# Shaping a minibinder for a Fusobacterium DUF2262 protein

A loop tryptophan is the landmark of this site on a DUF2262 domain-containing protein from Fusobacterium. Beyond it lie strands bearing tyrosines and charged side chains, then short helices. The binder is an 83-residue miniprotein.

Target sequence: MNYLKIYSYNGIHLGQHISEFYSTLVPENIFFQGMSISYVFQKDNKLCLKRKNNAICDENTIAFLDIDIGCMQVVRIYILKENKEYKFLDSIKIGTIIDKNLKNILELELEDYEGWDLPEYYSKKYKELCLSFDTNFNNGIETIREISFSLNTINRLEYYKKIKIKNILDCKKIEDIYDYYYDGSVVCKEFKIDLKDKRISFMINEYKFTFNLLTGEIKKIFDTKKMLEIKRS

Starting binder: MTKKKYKEIVKEAFKSLRLFGIDIRKNKKGKAEVEVPLDKIKVDVSLEKVKEIFDEYAEKVENGEDFNEAFFELRKKLKELAK

Folding the sequences together gives this model.
């Protein structure tokens, strides 16, 4: 079985580096969620006109990817209820009945956050993908409403914590300062991407950090109060 | 805000928290188990207090506040509650 086919949507797979597909992205469908890019796929290639916080922007959205900008890799794929064509393992799709056979094949375990009434099935068979199904329930029948899968995050976060530099102005790569964002030592604002010039930028206090999109390497740090570029050591 | 909109916001928050290594589940004792493996946290806390934290987050999202700031406060408050 081709594992890339299992872990993919529209030819893009979990763990894939943005350099392999960035030229195919439509700029209007790129959104930041902090140190993560959400790229939305729209029905009939429509532009995304409005974004909700966290993810889905409108009723035309049929899927999205999350890309961690610390490593520039796809870390989550989310298939929405509006997606009529996607099939997991060539047969499991939105609307598939979650019966005893499917529960046994995927080793599904129900988790219900009782105080929030948010039931979701998780697969023990595909736990390395964090495979989960959101559900519809009607007259005693459960069906798949949304499908998601992702990379496990702990090793990546441990790595960012390990390589954290002492002074953010000595930054050489996004990953050097990722843990400052993660642990809340800094607030990162005004995330921007330029696909043509292959740049990604954001603000920490008065400093604008600009990085190469494909490598994550620092291009410059600009002090917006003094209107000066910070000289790197 | 409507119950449907609240559930949608909270569902997305749970999924976003997992990307940042924070798992929250209701256990059989009616408590919220907060697990943050990176910080070696696995503790039971008040479900009511967790709901209060999510309610605050959901209001910020409903009011159109900056996602990065609202989500950062959500993560911070959950970790502080689990100390």
């Amino acid at each position: 079985m081709n594992y890339l086919k299992i872990y993919s949507y529209n030819g893009i797979h979990l763990g894939q580096h943005i350099s392999e597909f960035y030229s195919t992205l439509v700029p209007e469908n790129i959104f930041f969620q902090g140190m993560s890019i959400s790229y939305v796929f729209q029905k009939d290639n429509k532009l995304c006109l409005k974004r909700k916080n966290n993810a889905i922007c409108d009723e035309n959205t049929i899927a999205f990817l999350d890309i961690d900008i610390g490593c520039m890799q796809v870390v989550r794929i989310y298939i929405l209820k509006e997606n009529k064509e996607y099939k997991f393992l060539d047969s499991i799709k939105i609307g598939t009945i979650i019966d005893k056979n499917l529960k046994n094949i995927l080793e599904l375990e129900l988790e219900d956050y009782e105080g929030w009434d948010l039931p979701e099935y998780y697969s023990k068979k595909y736990k390395e993908l964090c495979l989960s199904f959101d559900t519809n329930f009607n007259n005693g029948i459960e069906t798949i409403r949304e499908i998601s899968f992702s990379l496990n995050t702990i090793n990546r976060l441990e790595y960012y914590k390990k390589i954290k530099i002492k002074n953010i102005l000595d930054c050489k790569k996004i990953e050097d300062i990722y843990d400052y964002y993660y642990d809340g030592s800094v607030v990162c604002k005004e995330f921007k991407i330029d696909l043509k010039d292959k740049r990604i930028s954001f603000m920490i206090n008065e400093y604008k950090f600009t990085f190469n999109l494909l490598t994550g390497e620092i291009k410059k740090i600009f002090d917006t109060k003094k209107m000066l570029e910070i000289k790197r050591s | 805000m409507t119950k449907k909109k609240y559930k949608e916001i909270v569902k997305e928050a749970f999924k976003s928290l997992r990307l940042f290594g924070i798992d929250i589940r209701k256990n059989k004792k009616g408590k919220a188990e907060v697990e943050v493996p990176l910080d070696k946290i696995k503790v039971d806390v008040s479900l009511e207090k967790v709901k209060e934290i999510f309610d605050e987050y959901a209001e910020k999202v409903e009011n159109g506040e900056d996602f990065n700031e609202a989500f950062f406060e959500l993560r911070k408050k959950l970790k502080e509650l689990a100390k």

All structures and binding verdicts here are computed, and none has been tested by experiment. Each trial edits the parent, the best binder so far. Edited residues are the binder's, and the partners they touch are the target's. Edits come in groups, so individual explanations are inferences.

## Trial 1

What do Lys7Asp in helix 1 and Arg25Met in strand 1 do?

Prediction: Binding is about as likely as before, and the parent stays. Salt bridges to target Asp117 and Glu111 disappear, though Asp7 still rests on Leu118. Neither charge pair seems essential.

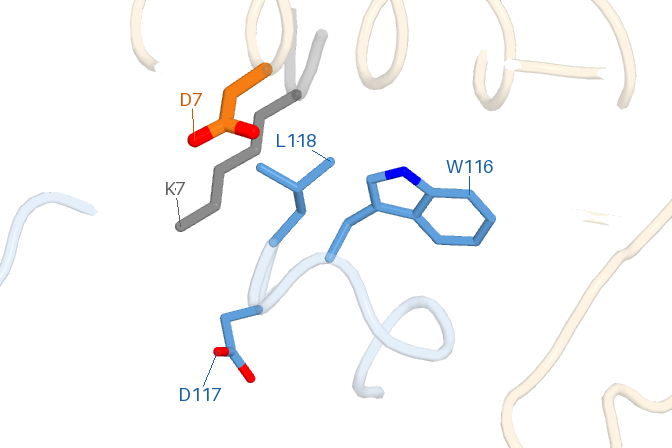
Lys7Asp near target Trp116, Asp117 and Leu118, with the old side chain gray, the new orange and the target blue. Dashes in these pictures mark polar contacts in a single prediction; the text follows the consensus of the predictions, so the two can differ.

## Trial 2

How does the binder take Lys15Gln and Phe20Leu in helix 1, with Phe54Val in helix 2?

Prediction: The model sees little difference, so the edits are dropped. Gln15 trades a salt bridge with target Glu120 for a hydrogen bond to Tyr78. The smaller Leu20 and Val54 still reach Tyr182 and Trp116, respectively, which may be enough.

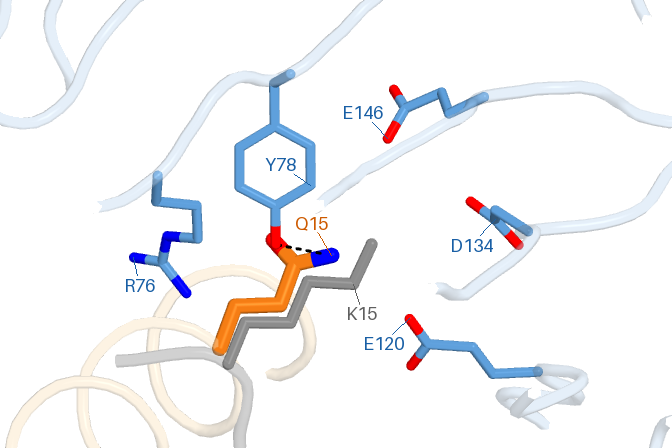
Lys15Gln with target Arg76, Tyr78 and Glu120.

## Trial 3

What follows from Arg25Tyr and, in helix 2, Val61Phe?

Prediction: The likelihood of binding hardly moves, and the parent remains. Tyr25 gives up the bridge to target Glu111 but stays against Tyr113. Phe61 leaves Asn53 and only grazes its neighbors, so the added ring finds little to cover.

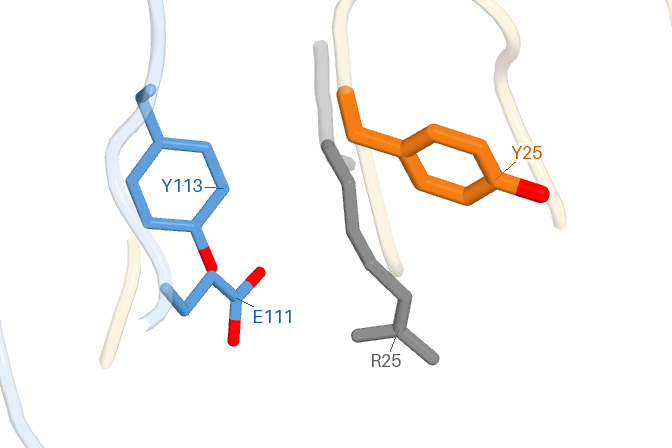
Arg25Tyr beside target Glu111 and Tyr113.

## Trial 4

What about Arg18Lys and Phe20Asp in helix 1, plus Leu38Ser in a loop?

Prediction: This variant is less likely to bind, by the model, and is set aside. Lys18 keeps the charge but loses arginine's hydrogen bonds to target Tyr113 and Tyr122. Asp20 no longer covers Tyr181, and little Ser38 largely abandons Leu157, Glu158, Lys161 and Tyr182. Any of these losses could matter.

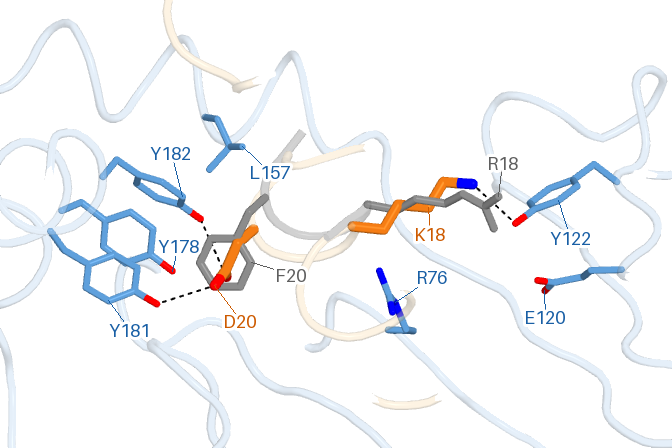
Phe20Asp and Arg18Lys with target Tyr122, Tyr181 and Tyr182.

## Trial 5

How do Glu12Leu and Ser16Asp in helix 1 fare with Lys51Gln in helix 2?

Prediction: The model rates binding more likely, and this becomes the parent. Glu12 sat near the like charge of target Glu146, whereas Leu12 settles against Ile56 and Tyr78. Asp16 forms a salt bridge with Arg76, which serine only brushed, and Gln51 stays on Trp116. Better charge matching plausibly helps.

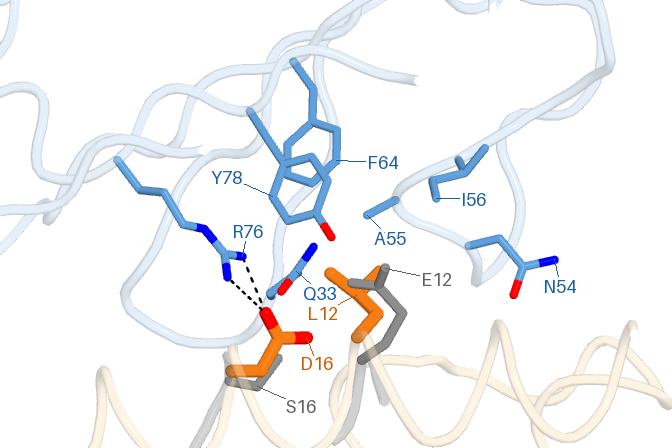
Glu12Leu and Ser16Asp with target Ile56, Arg76 and Tyr78.

## Trial 6

What happens with Lys11Glu and Phe14Leu, both in helix 1?

Prediction: Binding becomes far less likely in the model, which cannot place the binder reliably; the parent is kept. Lys11 paired with target Asp134, which glutamate could repel. Phe14 lay against Trp116 and Leu118, where leucine offers less surface.

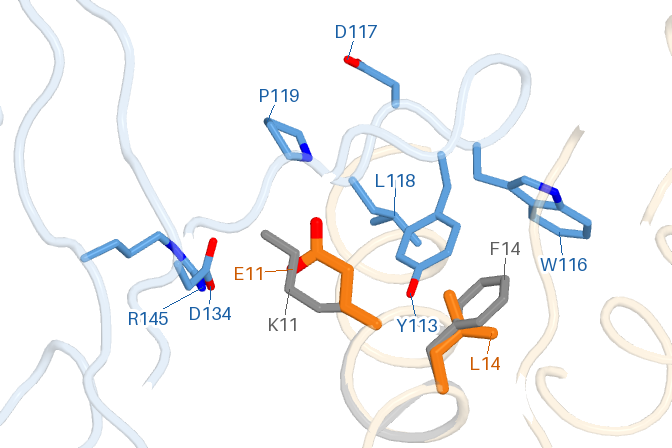
Lys11Glu and Phe14Leu laid onto the parent's pose, near target Trp116, Leu118 and Asp134.

## Trial 7

Where do Lys26Val in strand 1 and Phe54Met lead?

Prediction: To a design more likely to bind, by the model, which becomes the parent. Residue 26 shifts from target Glu114 to Trp116, and flexible Met54 retains contact with that ring. Together they may enclose it more snugly. Elsewhere, binder Lys11 gains a hydrogen bond to the backbone of target Pro119.

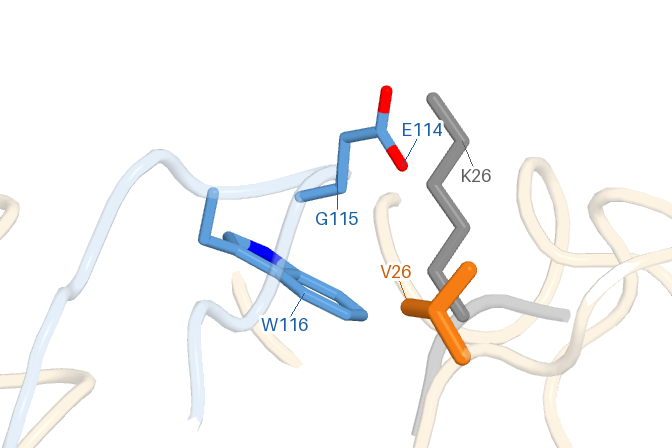
Lys26Val beside target Glu114, Gly115 and Trp116.

## Trial 8

What comes of Arg18Glu with Phe67Arg in helix 3?

Prediction: The variant is far less likely to bind, by the model, and is discarded. Reversing the charge at 18 exchanges bonds to target Glu111, Tyr113 and Tyr122 for a bridge to Arg76. Arg67 hydrogen-bonds to Gln33 but leaves Arg51 and Asn53. The new polar contacts apparently fail to compensate.

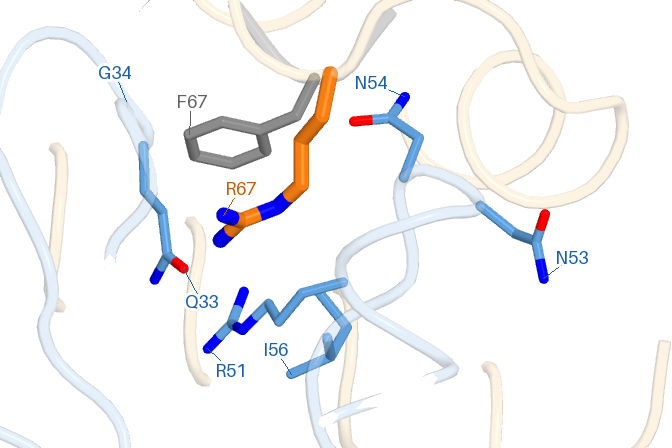
Phe67Arg among target Gln33, Arg51, Asn53 and Asn54.

## Trial 9

How does Ile24Glu in strand 1 combine with Phe67Tyr?

Prediction: Modelled chances of binding fall sharply, so the parent stands. Tyr67 keeps target Gln33 but loses Arg51 and Asn53. Residue 24 scarcely meets the target in either form, so contacts explain little; a charge there might disturb the binder's own packing.

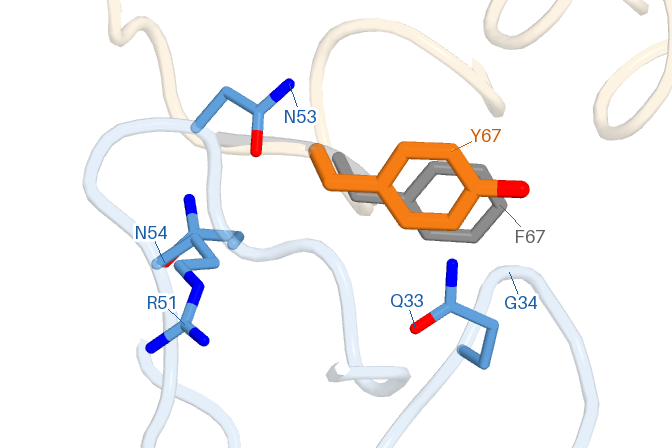
Phe67Tyr with target Gln33, Arg51 and Asn53.

## Trial 10

What is the effect of Lys11His, Arg18Tyr and Gln51Ile?

Prediction: The model finds binding much less likely, and none is retained. His11 hydrogen-bonds to target Glu120 and Asp134 but lacks lysine's salt bridge. Tyr18 touches Cys130 in place of arginine's polar partners, while Ile51 stays on Trp116. Losing positive charge near these acids is a plausible cost.

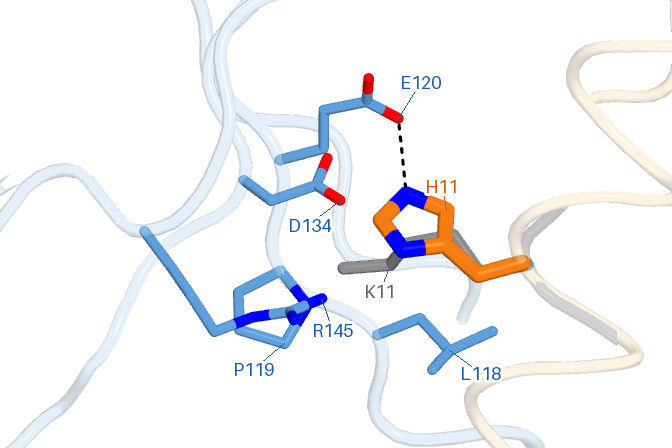
Lys11His with target Pro119, Glu120 and Asp134.

## Trial 11

What do Leu19Trp in helix 1, Met54Tyr and Phe67Leu bring?

Prediction: Binding is far less likely, by the model, leaving the parent in place. Trp19 adds packing on target Val75 and Thr153, Tyr54 remains on Trp116, and Leu67 swaps phenylalanine's partners for Ile56. Binder Asp16 now lies near the like charge of target Asp66, so the bulkier rings may displace helix 1.

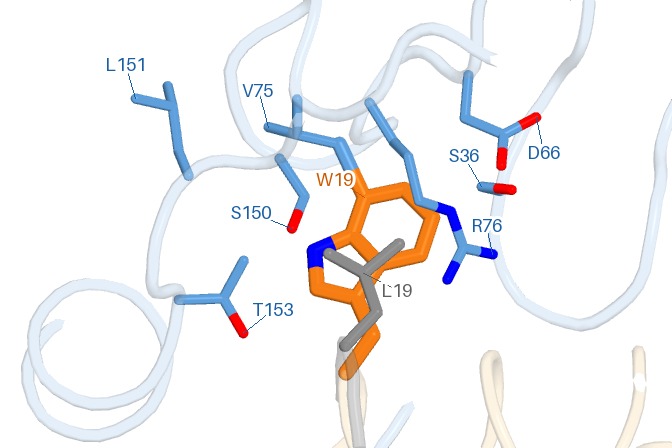
Leu19Trp near target Asp66, Val75, Arg76 and Thr153.

## Trial 12

How does helix 3 respond to Asn68Tyr and Phe72Pro?

Prediction: This design is much less likely to bind, by the model, and is not kept. Tyr68 reaches target Tyr181 and moves its hydrogen bond from the backbone of Gly34 to that of Phe32. Pro72 loses Gly184 and, lacking a backbone amide hydrogen, may distort the helix.

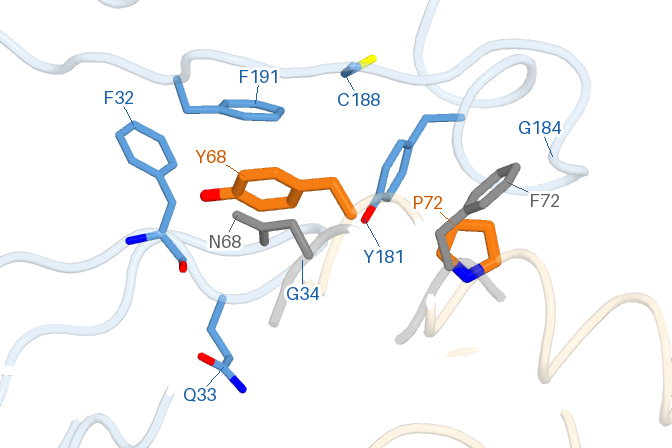
Asn68Tyr and Phe72Pro with target Phe32, Gly34, Tyr181 and Gly184.

## Trial 13

What changes with Ile9Val in helix 1, Phe20Tyr and Leu38Val?

Prediction: The modelled likelihood of binding is essentially level, and the parent continues. Val9 loses target Ile56, while Tyr20 adds a hydrogen bond to the backbone of Met35. Val38 keeps all of leucine's partners, suggesting that a smaller nonpolar side chain suffices.

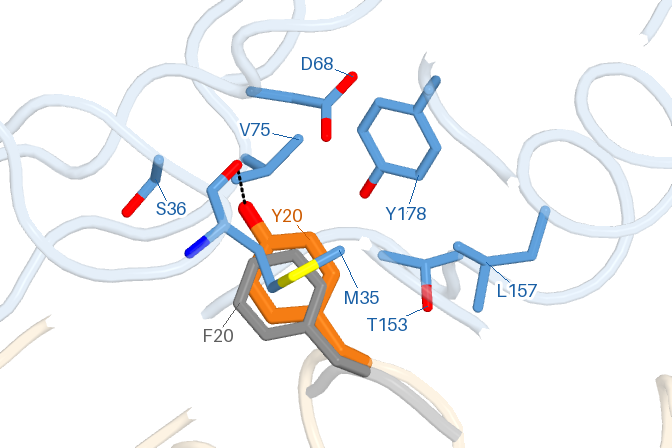
Phe20Tyr beside target Met35 and Ser36.

## Trial 14

What results from Lys5Arg in helix 1, Arg25Phe and Phe67Tyr?

Prediction: By the model, the binder is less likely to bind, so the edits go no further. Arg5 merely skims the target, and Phe25 forfeits the Glu111 bridge, a loss tolerated earlier. Tyr67 hydrogen-bonds to Gln33 but again leaves Arg51 and Asn53, making it a suspect.

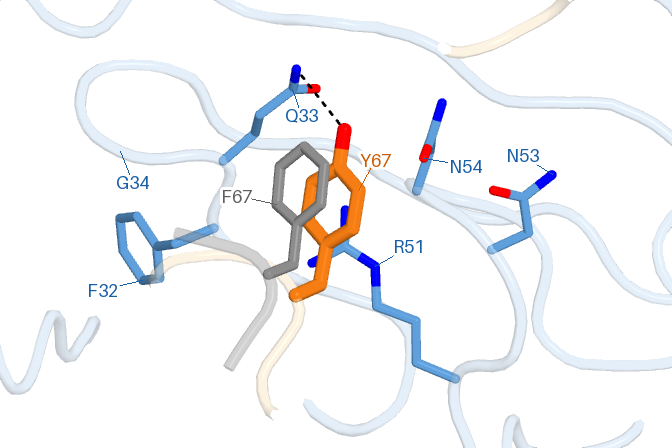
Phe67Tyr with target Gln33, Arg51, Asn53 and Asn54.

## Trial 15

How do Leu12Ile and Lys15Arg compare with the parent?

Prediction: They make binding far less likely in the model and are dropped. Ile12 rests on target Ala55, which this parent's leucine only grazes. Arg15 turns toward Phe64, losing lysine's bonds to Glu120, Ser132 and Ser148. Since glutamine was tolerated in an earlier parent, arginine's bulk may matter more than the lost bridge.

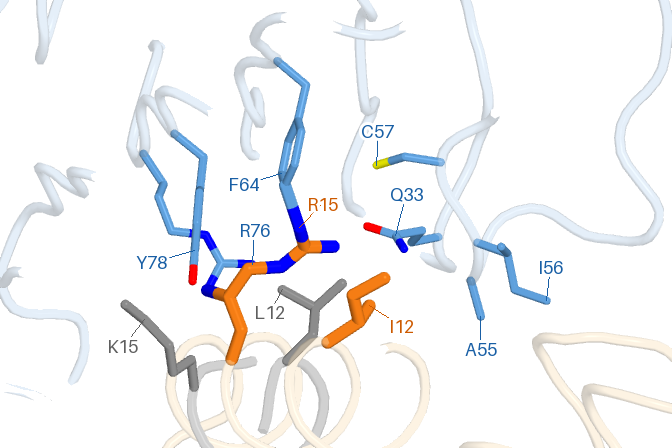
Lys15Arg and Leu12Ile with target Ala55, Phe64, Arg76 and Tyr78.

## Trial 16

What do Leu38Phe and Gln51Phe do?

Prediction: The model's likelihood of binding drops steeply, and the parent holds. Both rings keep the old partners, and Phe51 adds target Gly115, so their contacts do not explain the result. Crowding is possible, as binder Phe14 slips off target Leu118.

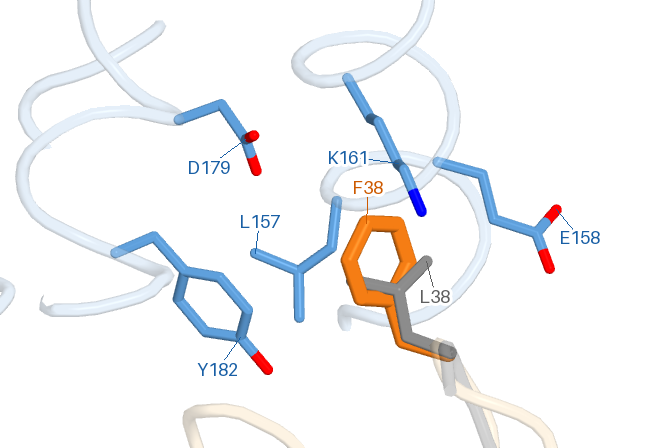
Leu38Phe among target Leu157, Glu158, Lys161 and Tyr182.

## Trial 17

What is the outcome of Leu19Ala and Phe72Leu?

Prediction: The pair is far less likely to bind, by the model, and is not adopted. Ala19 keeps its backbone bond to target Thr153 but no longer reaches Arg76, and Leu72 loses Tyr181. Both smaller side chains may leave gaps.

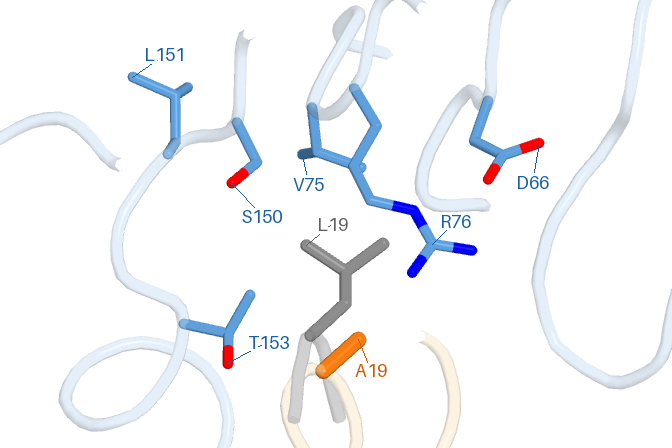
Leu19Ala near target Val75, Arg76 and Thr153.

## What this target wants

The best design comes from trial 7 and carries Glu12Leu, Ser16Asp, Lys26Val, Lys51Gln and Phe54Met. By the model, it is far more likely to bind than the start, with a confidently predicted interface.

Final binder: MTKKKYKEIVKLAFKDLRLFGIDIRVNKKGKAEVEVPLDKIKVDVSLEKVQEIMDEYAEKVENGEDFNEAFFELRKKLKELAK

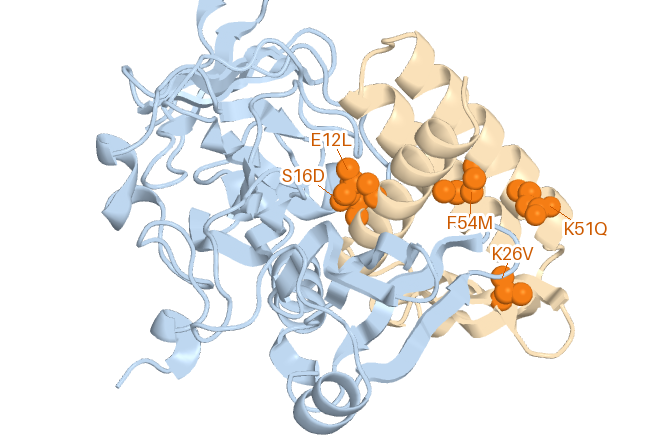
The final complex, with the target pale blue, the binder pale orange and side chains changed from the start as orange spheres.

The predictions favor a largely nonpolar cradle for target Trp116, built from binder Tyr6, Val10, Phe14, Val26, Leu47, Val50 and Met54, with polar Gln51 alongside.

Along helix 1, they favor matched charges: binder Lys11 to target Asp134, Lys15 to Glu120, Asp16 to Arg76, and Arg18 to Glu111, with hydrogen bonds to the nearby tyrosines. Leucine suits binder positions 12 and 19. Beyond these, the model prefers a medium aliphatic side chain at 38, against target Leu157 and Tyr182, and phenylalanines at 67 and 72, against Gln33 and Tyr181. Binder positions 7, 20 and 25 allow some variety.

Although no edit was tested alone, the predictions argue against replacing binder Lys11 or Arg18, putting arginine at 15 or an acid at 24, adding rings at 19, 38 or 51, and placing proline within helix 3.